User: The target is an Acinetobacter plasmid stabilization system protein: MKVIFTKQAENDLEQIADFIALDNPIRALSFIKELEQKSLAIADMPKAFPIVSELPELNIRRRVYQNYSIFFCIEVEGIFIVRILNSTMNYTALFES

The starting nanobody, numbered sequentially, is: QVQLVESGGGLVQAGDSLRLSCAASGRTFSIRWMGWFRQALGKEREFVAVIGYIRGSTYYTDSVKGRFTISRDNAKNTVYLQMNSLKPEDTAVYYCARYVLGTSPDSDKNYLLEYWGQGTQVTVSS

In silico complex, binder last:
Amino acid sequence: MKVIFTKQAENDLEQIADFIALDNPIRALSFIKELEQKSLAIADMPKAFPIVSELPELNIRRRVYQNYSIFFCIEVEGIFIVRILNSTMNYTALFES
Amino acid sequence: QVQLVESGGGLVQAGDSLRLSCAASGRTFSIRWMGWFRQALGKEREFVAVIGYIRGSTYYTDSVKGRFTISRDNAKNTVYLQMNSLKPEDTAVYYCARYVLGTSPDSDKNYLLEYWGQGTQVTVSS
Repeated sequence: MKVIFTKQAENDLEQIADFIALDNPIRALSFIKELEQKSLAIADMPKAFPIVSELPELNIRRRVYQNYSIFFCIEVEGIFIVRILNSTMNYTALFES
Repeated sequence: QVQLVESGGGLVQAGDSLRLSCAASGRTFSIRWMGWFRQALGKEREFVAVIGYIRGSTYYTDSVKGRFTISRDNAKNTVYLQMNSLKPEDTAVYYCARYVLGTSPDSDKNYLLEYWGQGTQVTVSS
């Protein structure tokens, strides 16, 4: 099963890299690699990760890695990574409209 | 798969400029970043400069900031490193690299792939 990043998720990854690179460009590169690897590994057992309970009708699931949440949904075409955001952010506001 | 070919290296004097090019050929992948690394004799390979594919953000190691500029030409599938005010400590083999997302046609699985060129020697004499 393939993993597909939305345009917004790809932009989120580079935004995270930009933030880390302010102090540590090498860590920015390694951390983005870790986030991408965790995103790809979702396809091994996608249903092992919980549905975001605040938005049950959207069927969006979340994988947590360090301070970040990888939001995805399962579709016929594959696993869609929809956003990658800091876990302290109020995500429900972003998805409700 | 993907072949990366560096060019533009050579022997120069301190204060000179060089422009490295890295042309990519072969299978097209979803590119994450492109960059330059270098390895001086007896040292570990070190990060020099990277450009992100989506936003075009550039990152540099501290010792080259203000002297080196990474850029890209997507139509030519090429990344460049403009190296100004060269110093003897810039002497190294320079490698270009790409980090890409690939999909296996047989398994429908994605893989992160790292491609490296063969390297080009830059030698800066005093």

Where does it sit?

Reply: Against target helices bearing Glu10, Glu14, Asp18, Leu29, Glu36 and Leu40, and the N-terminal stretch through Phe5. All structures and outcomes here are computed, not measured, with effects drawn from comparing predicted interfaces.

User: Each step alters the parent, the best binder so far. CDR3's Ser107 has no steady contact. Does Ser107→His improve affinity?

Reply: No, predicted affinity is about equal. Histidine only grazes target Lys2, apparently adding little.

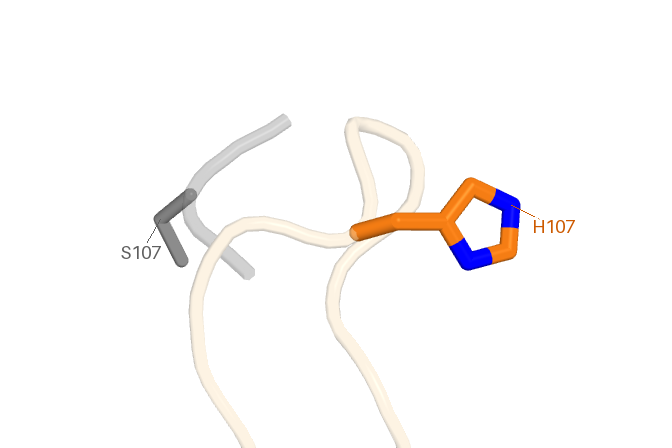
Ser107→His, old binder overlaid on the new pose, with old side chain gray, new orange and no target residue (blue elsewhere) within range. Only one of the repeated predictions is pictured each time, with dashes for its possible hydrogen bonds; some don't hold up in repeat predictions, and the text doesn't count them.

User: Asp108 hydrogen-bonds backbone to backbone with target Lys2; Leu112 rests against target Glu36, Gln37 and Leu40. Should Asp108→Gly with Leu112→Gly bind worse?

Reply: Yes, worse in the prediction. Both glycines only brush the target. Lost packing and a looser CDR3 could each contribute.

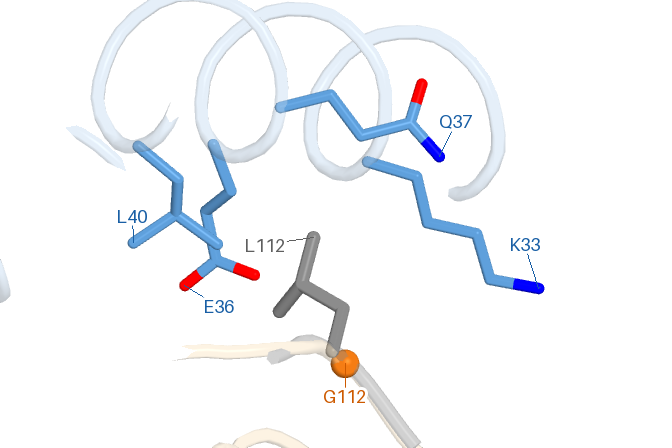
Leu112→Gly with target Lys33, Glu36, Gln37 and Leu40.

User: CDR1's Arg32 forms salt bridges with target Glu10 and Glu36. Is binding diminished by Arg32→Asn?

Reply: Yes, predicted binding falls sharply, and no reliable pose emerges. Short, neutral asparagine presumably cannot span the two acids.

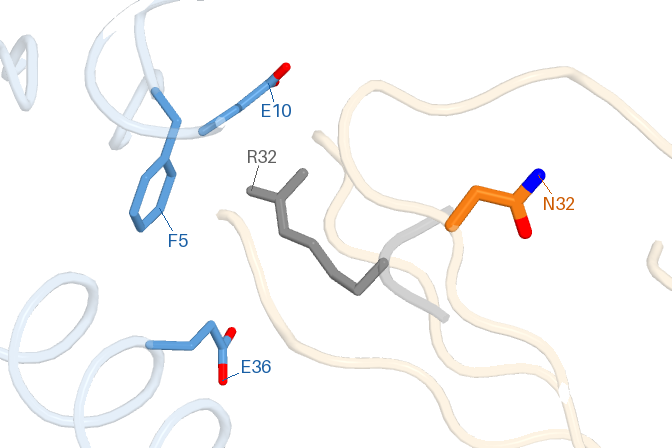
Arg32→Asn with target Phe5, Glu10 and Glu36.

User: CDR2's Ile54 lies against target Glu10, Asn11 and Glu14. Would Ile54→Gly help engagement, alongside Arg32→Leu at those salt bridges?

Reply: No, it should hinder engagement badly, and placement becomes uncertain. Losing arginine's charge may suffice, leaving glycine's share unknown.

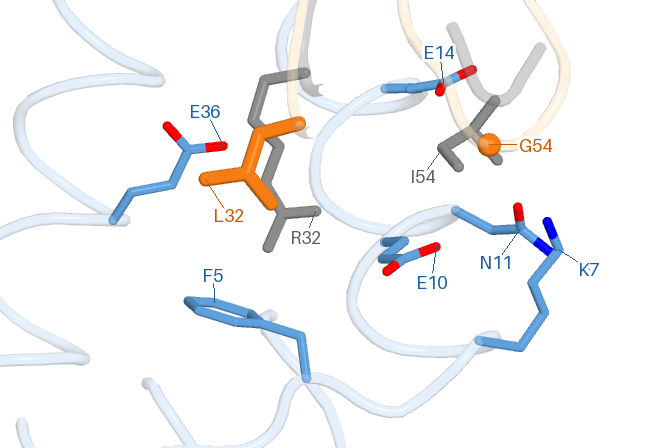
Arg32→Leu and Ile54→Gly with target Glu10, Asn11, Glu14 and Glu36.

User: CDR3's Tyr111 lacks steady contact. Does Tyr111→Val improve affinity?

Reply: No, modelled affinity is similar. Valine skims target Leu40, suggesting a peripheral position.

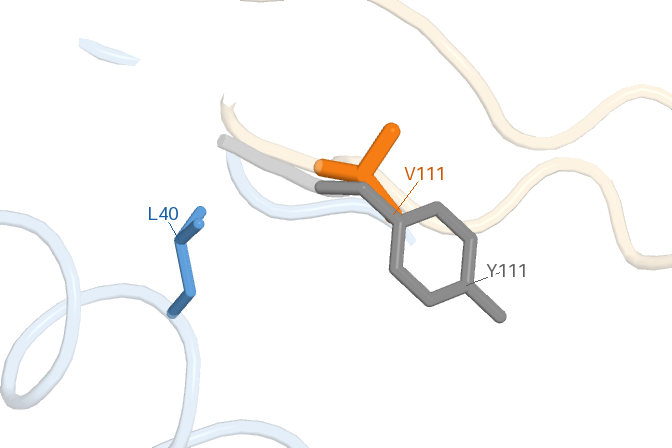
Tyr111→Val with target Leu40.

User: Should Arg32→Asn with Asp108→Gly, at the salt bridges and the backbone bond to target Lys2, bind worse?

Reply: Yes, far worse by prediction, without a dependable pose. Asn32 alone does likewise, so Gly108 offers no evident rescue.

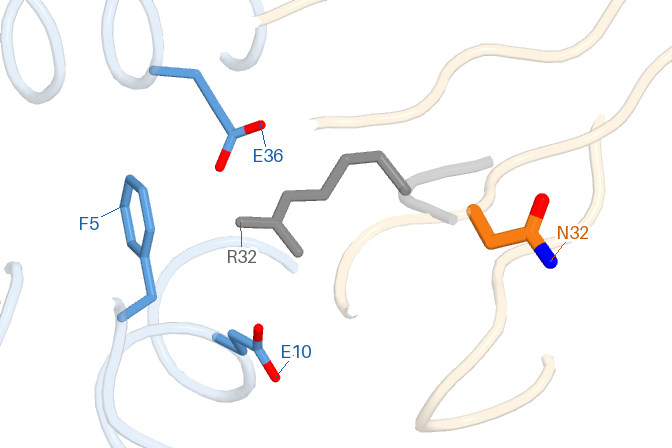
Arg32→Asn, overlaid on the earlier pose, with target Phe5, Glu10 and Glu36.

User: CDR1's Met34 has no steady contact; Asp108 bonds to target Lys2's backbone. Is binding diminished by Met34→Thr with Asp108→Val?

Reply: No, predicted binding is enhanced, and this becomes the parent. Thr34 stays off the target, Val108 keeps the bond, and binder Gly56 and Ser57 gain hydrogen bonds to target Glu14 while Tyr53 loses one. Valine may favor an extended backbone, but neither substitution is isolated.

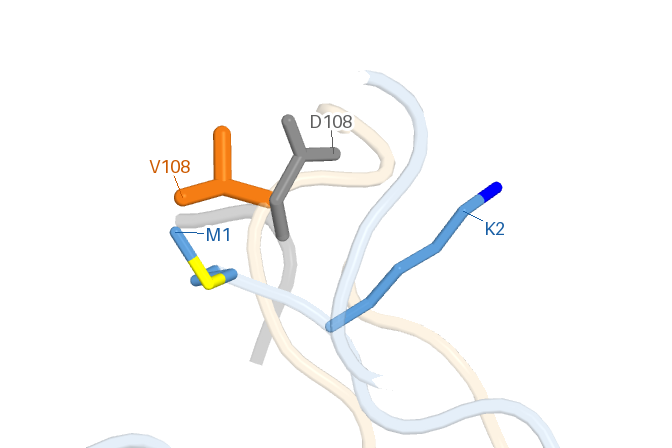
Asp108→Val with target Met1 and Lys2.

User: CDR3's Thr103 and Pro105 make no lasting contact. Would Thr103→Tyr with Pro105→Glu help?

Reply: Yes, it should help, and both carry forward. Tyr103 leans on target Lys2, binder Val108 packs against target Met1, and Glu105 makes no steady contact. The added packing may explain the pair's gain.

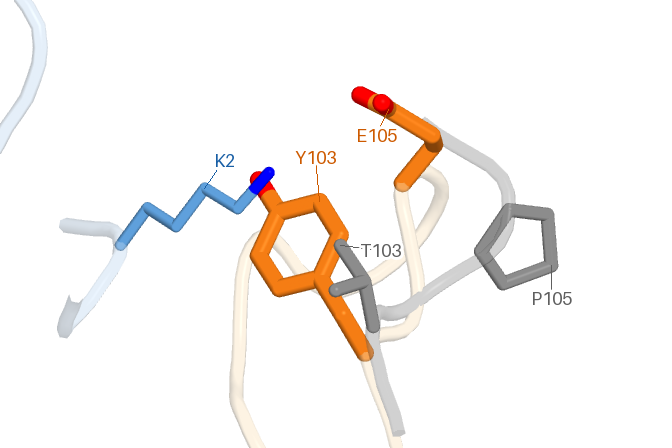
Thr103→Tyr and Pro105→Glu with target Lys2.

User: CDR3's Asn110 hydrogen-bonds to target Val3's backbone and touches Val3 and Leu40. Does Asn110→Asp improve affinity?

Reply: No, predicted affinity is poorer. Those contacts persist, though binder Val108 loses its packing on target Met1. A charge beside hydrophobic residues is probably costly.

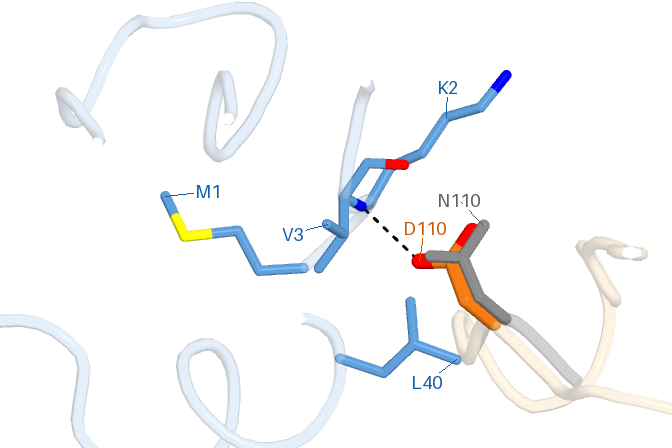
Asn110→Asp with target Met1, Lys2, Val3 and Leu40.

User: In CDR3, Tyr99 rests on target Lys33 and Tyr103 on target Lys2. Should Tyr99→Trp with Tyr103→Thr bind worse?

Reply: No, it should bind about the same. Tryptophan keeps the Lys33 contact, while threonine lets go of Lys2. Either Tyr103 matters little or the changes offset each other.

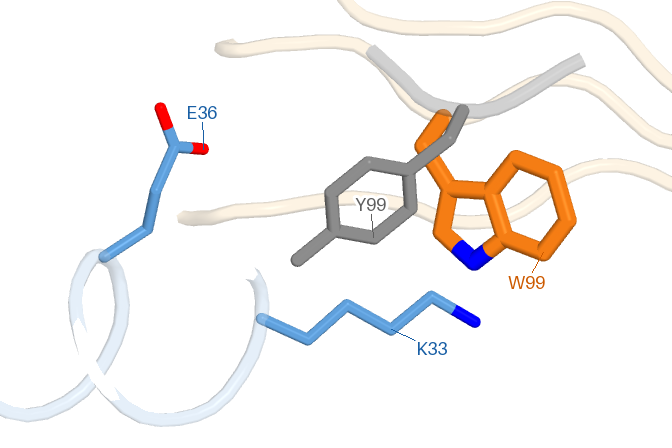
Tyr99→Trp with target Lys33 and Glu36.

User: Arg32 still bridges target Glu10 and Glu36. Is binding diminished by Arg32→Lys?

Reply: Yes, diminished in the model, although both salt bridges survive. The contacts don't explain this; arginine's broader guanidinium group may hold two acids better.

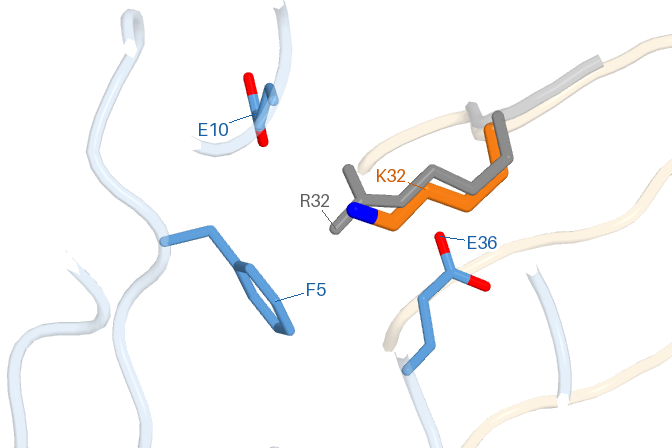
Arg32→Lys with target Phe5, Glu10 and Glu36.

User: CDR2's Tyr53 grazes target Glu14; CDR3's Leu101 nestles against target Phe5 and Leu40. Would Tyr53→Arg with Leu101→Ser help?

Reply: No, it should hinder engagement greatly. Arg53's backbone bonds to Glu14 and Ser101 to target Glu36, but the hydrophobic packing goes, as do binder Gly56's and Ser57's bonds to Glu14. Uncovering Phe5 is a plausible, unisolated cause.

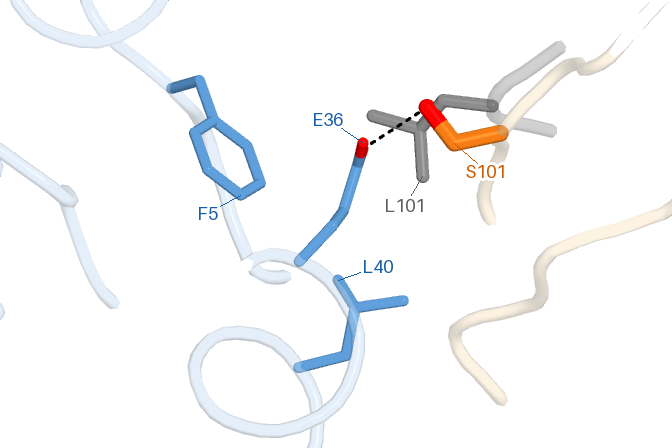
Leu101→Ser with target Phe5, Glu36 and Leu40.

User: Gly56's backbone bonds to target Glu14, and Asn110 to target Val3's backbone. Does Gly56→Ala with Asn110→Tyr improve affinity?

Reply: No, predicted affinity is much poorer. Both bonds disappear, as does binder Val108's to target Met1. Tyr110 lies against target Lys2 and Val3, perhaps too bulky there, though alanine may contribute.

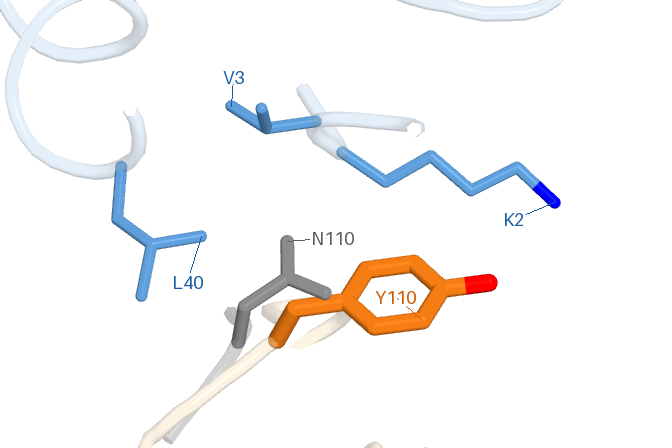
Asn110→Tyr with target Lys2, Val3 and Leu40.

User: CDR1's Ser30 brushes target Glu10. CDR2's Tyr59 hydrogen-bonds to target Asp18 and packs around Ala17 and Ala21. Should Ser30→Arg with Tyr59→Phe bind worse?

Reply: No, about the same is expected. Arg30 forms a salt bridge with Glu10, while Phe59 keeps the alanines but, lacking a hydroxyl, loses Asp18. Gain and loss may cancel.

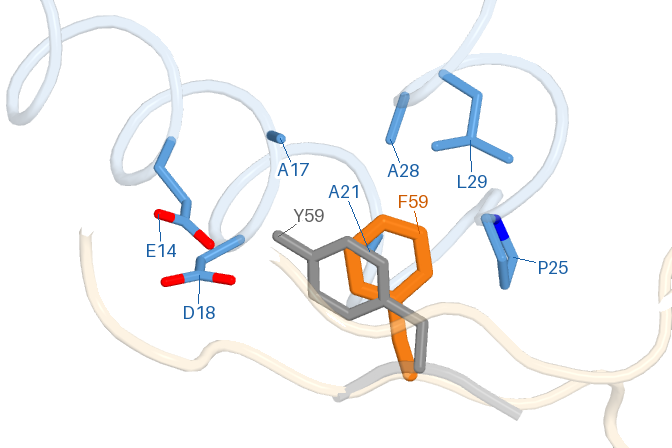
Tyr59→Phe with target Ala17, Asp18, Ala21 and Pro25.

User: CDR2's Gly52 scarcely reaches target Glu14. Is binding diminished by Gly52→Leu?

Reply: No, predicted binding is enhanced, making this the parent. Leucine packs against Glu14, probably filling space glycine leaves empty. That apparently outweighs losing binder Arg55's hydrogen bond to target Asn11 and binder Glu114's salt bridge to target Lys33.

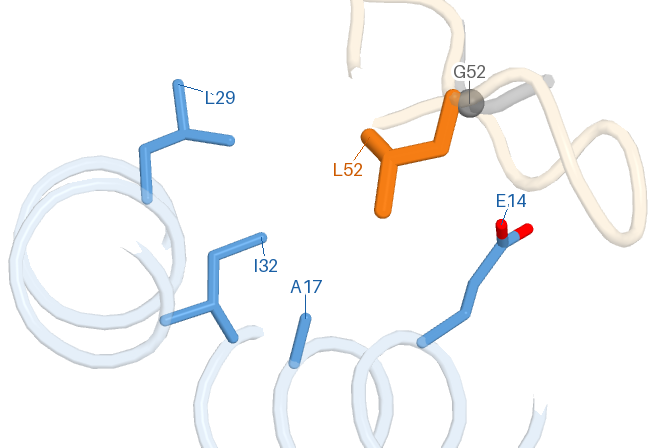
Gly52→Leu with target Glu14, Ala17, Leu29 and Ile32.

User: Gly56 bonds to target Glu14, and Tyr103 leans on target Lys2. Would Gly56→His with Tyr103→Gln help?

Reply: No, modelled engagement seems unaffected. Both new residues make only glancing contact. Binder Ser57 also releases Glu14, but Tyr53's backbone picks it up, possibly compensating.

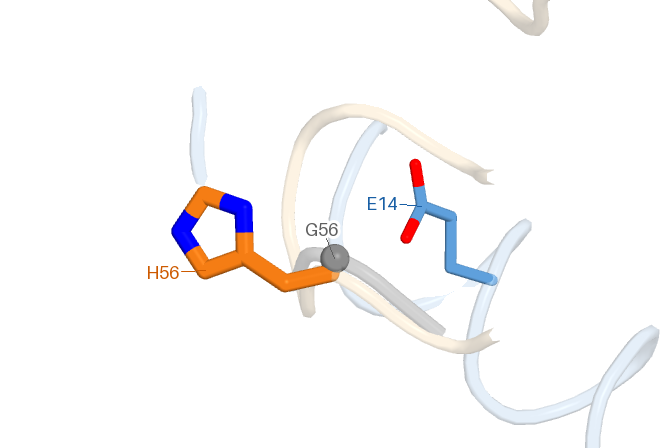
Gly56→His with target Glu14.

User: Val108's backbone now pairs with target Met1. Does Val108→Ile improve affinity, alongside Gly56→Trp at the bond to target Glu14?

Reply: No, computed affinity is about equal. Ile108 trades its bond for packing on Met1; Trp56 grazes Glu14, which binder Tyr53 again takes up. This tolerance at 56 casts suspicion on Tyr110 in the Ala56 pair, although the parents differ.

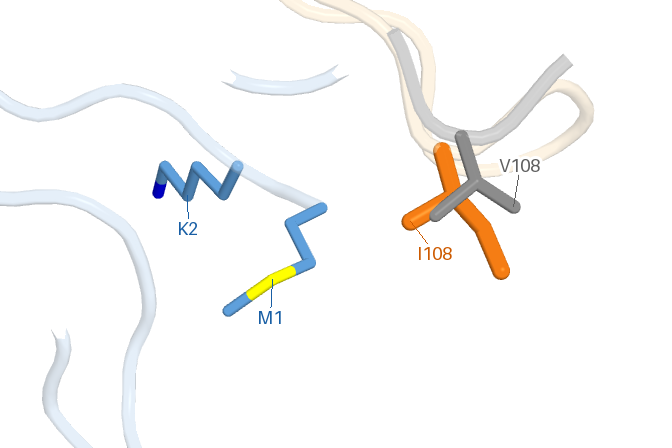
Val108→Ile with target Met1 and Lys2.

User: Tyr53 skims target Glu14; Leu101 covers target Phe5 and Leu40. Should Tyr53→Phe with Leu101→His bind worse?

Reply: No, the prediction is about level. Phe53's backbone bonds to Glu14. His101 loses Leu40 and bonds to target Glu36 like serine, yet still covers Phe5, which may be the important difference.

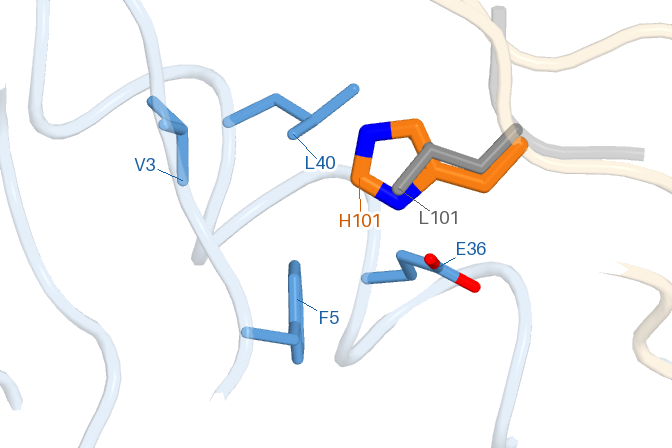
Leu101→His with target Val3, Phe5, Glu36 and Leu40.

User: Which design comes out best?

Reply: The one carrying Met34→Thr, Gly52→Leu, Thr103→Tyr, Pro105→Glu and Asp108→Val. It has a confidently modelled interface and is predicted to bind far better than the start: QVQLVESGGGLVQAGDSLRLSCAASGRTFSIRWTGWFRQALGKEREFVAVILYIRGSTYYTDSVKGRFTISRDNAKNTVYLQMNSLKPEDTAVYYCARYVLGYSEDSVKNYLLEYWGQGTQVTVSS

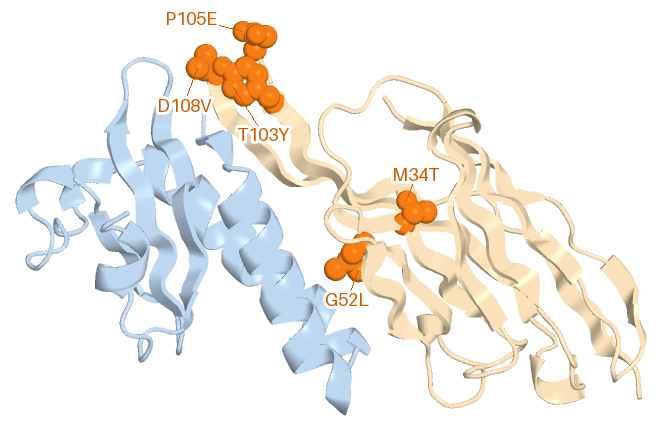
The final complex, target pale blue and binder pale orange, with substituted side chains as orange spheres.

User: What does this target want from a binder?

Reply: The predictions favor arginine at binder position 32, between target Glu10 and Glu36, where even lysine falls short. They favor leucine over glycine at 52, against target Glu14, within a CDR2 that hydrogen-bonds to target Glu14 and Asp18.

In CDR3, they favor neutral asparagine at 110, bonding to target Val3's backbone, and a branched hydrophobic residue at 108 beside the target's N-terminus. Paired substitutions suggest keeping enough bulk at 101 to cover target Phe5, and leucine at 112 against target Leu40. Binder positions 56, 107 and 111 appear more forgiving.

They argue against removing the charge at 32, placing an acid or probably a large ring at 110, and shrinking the leucines at 101 and 112.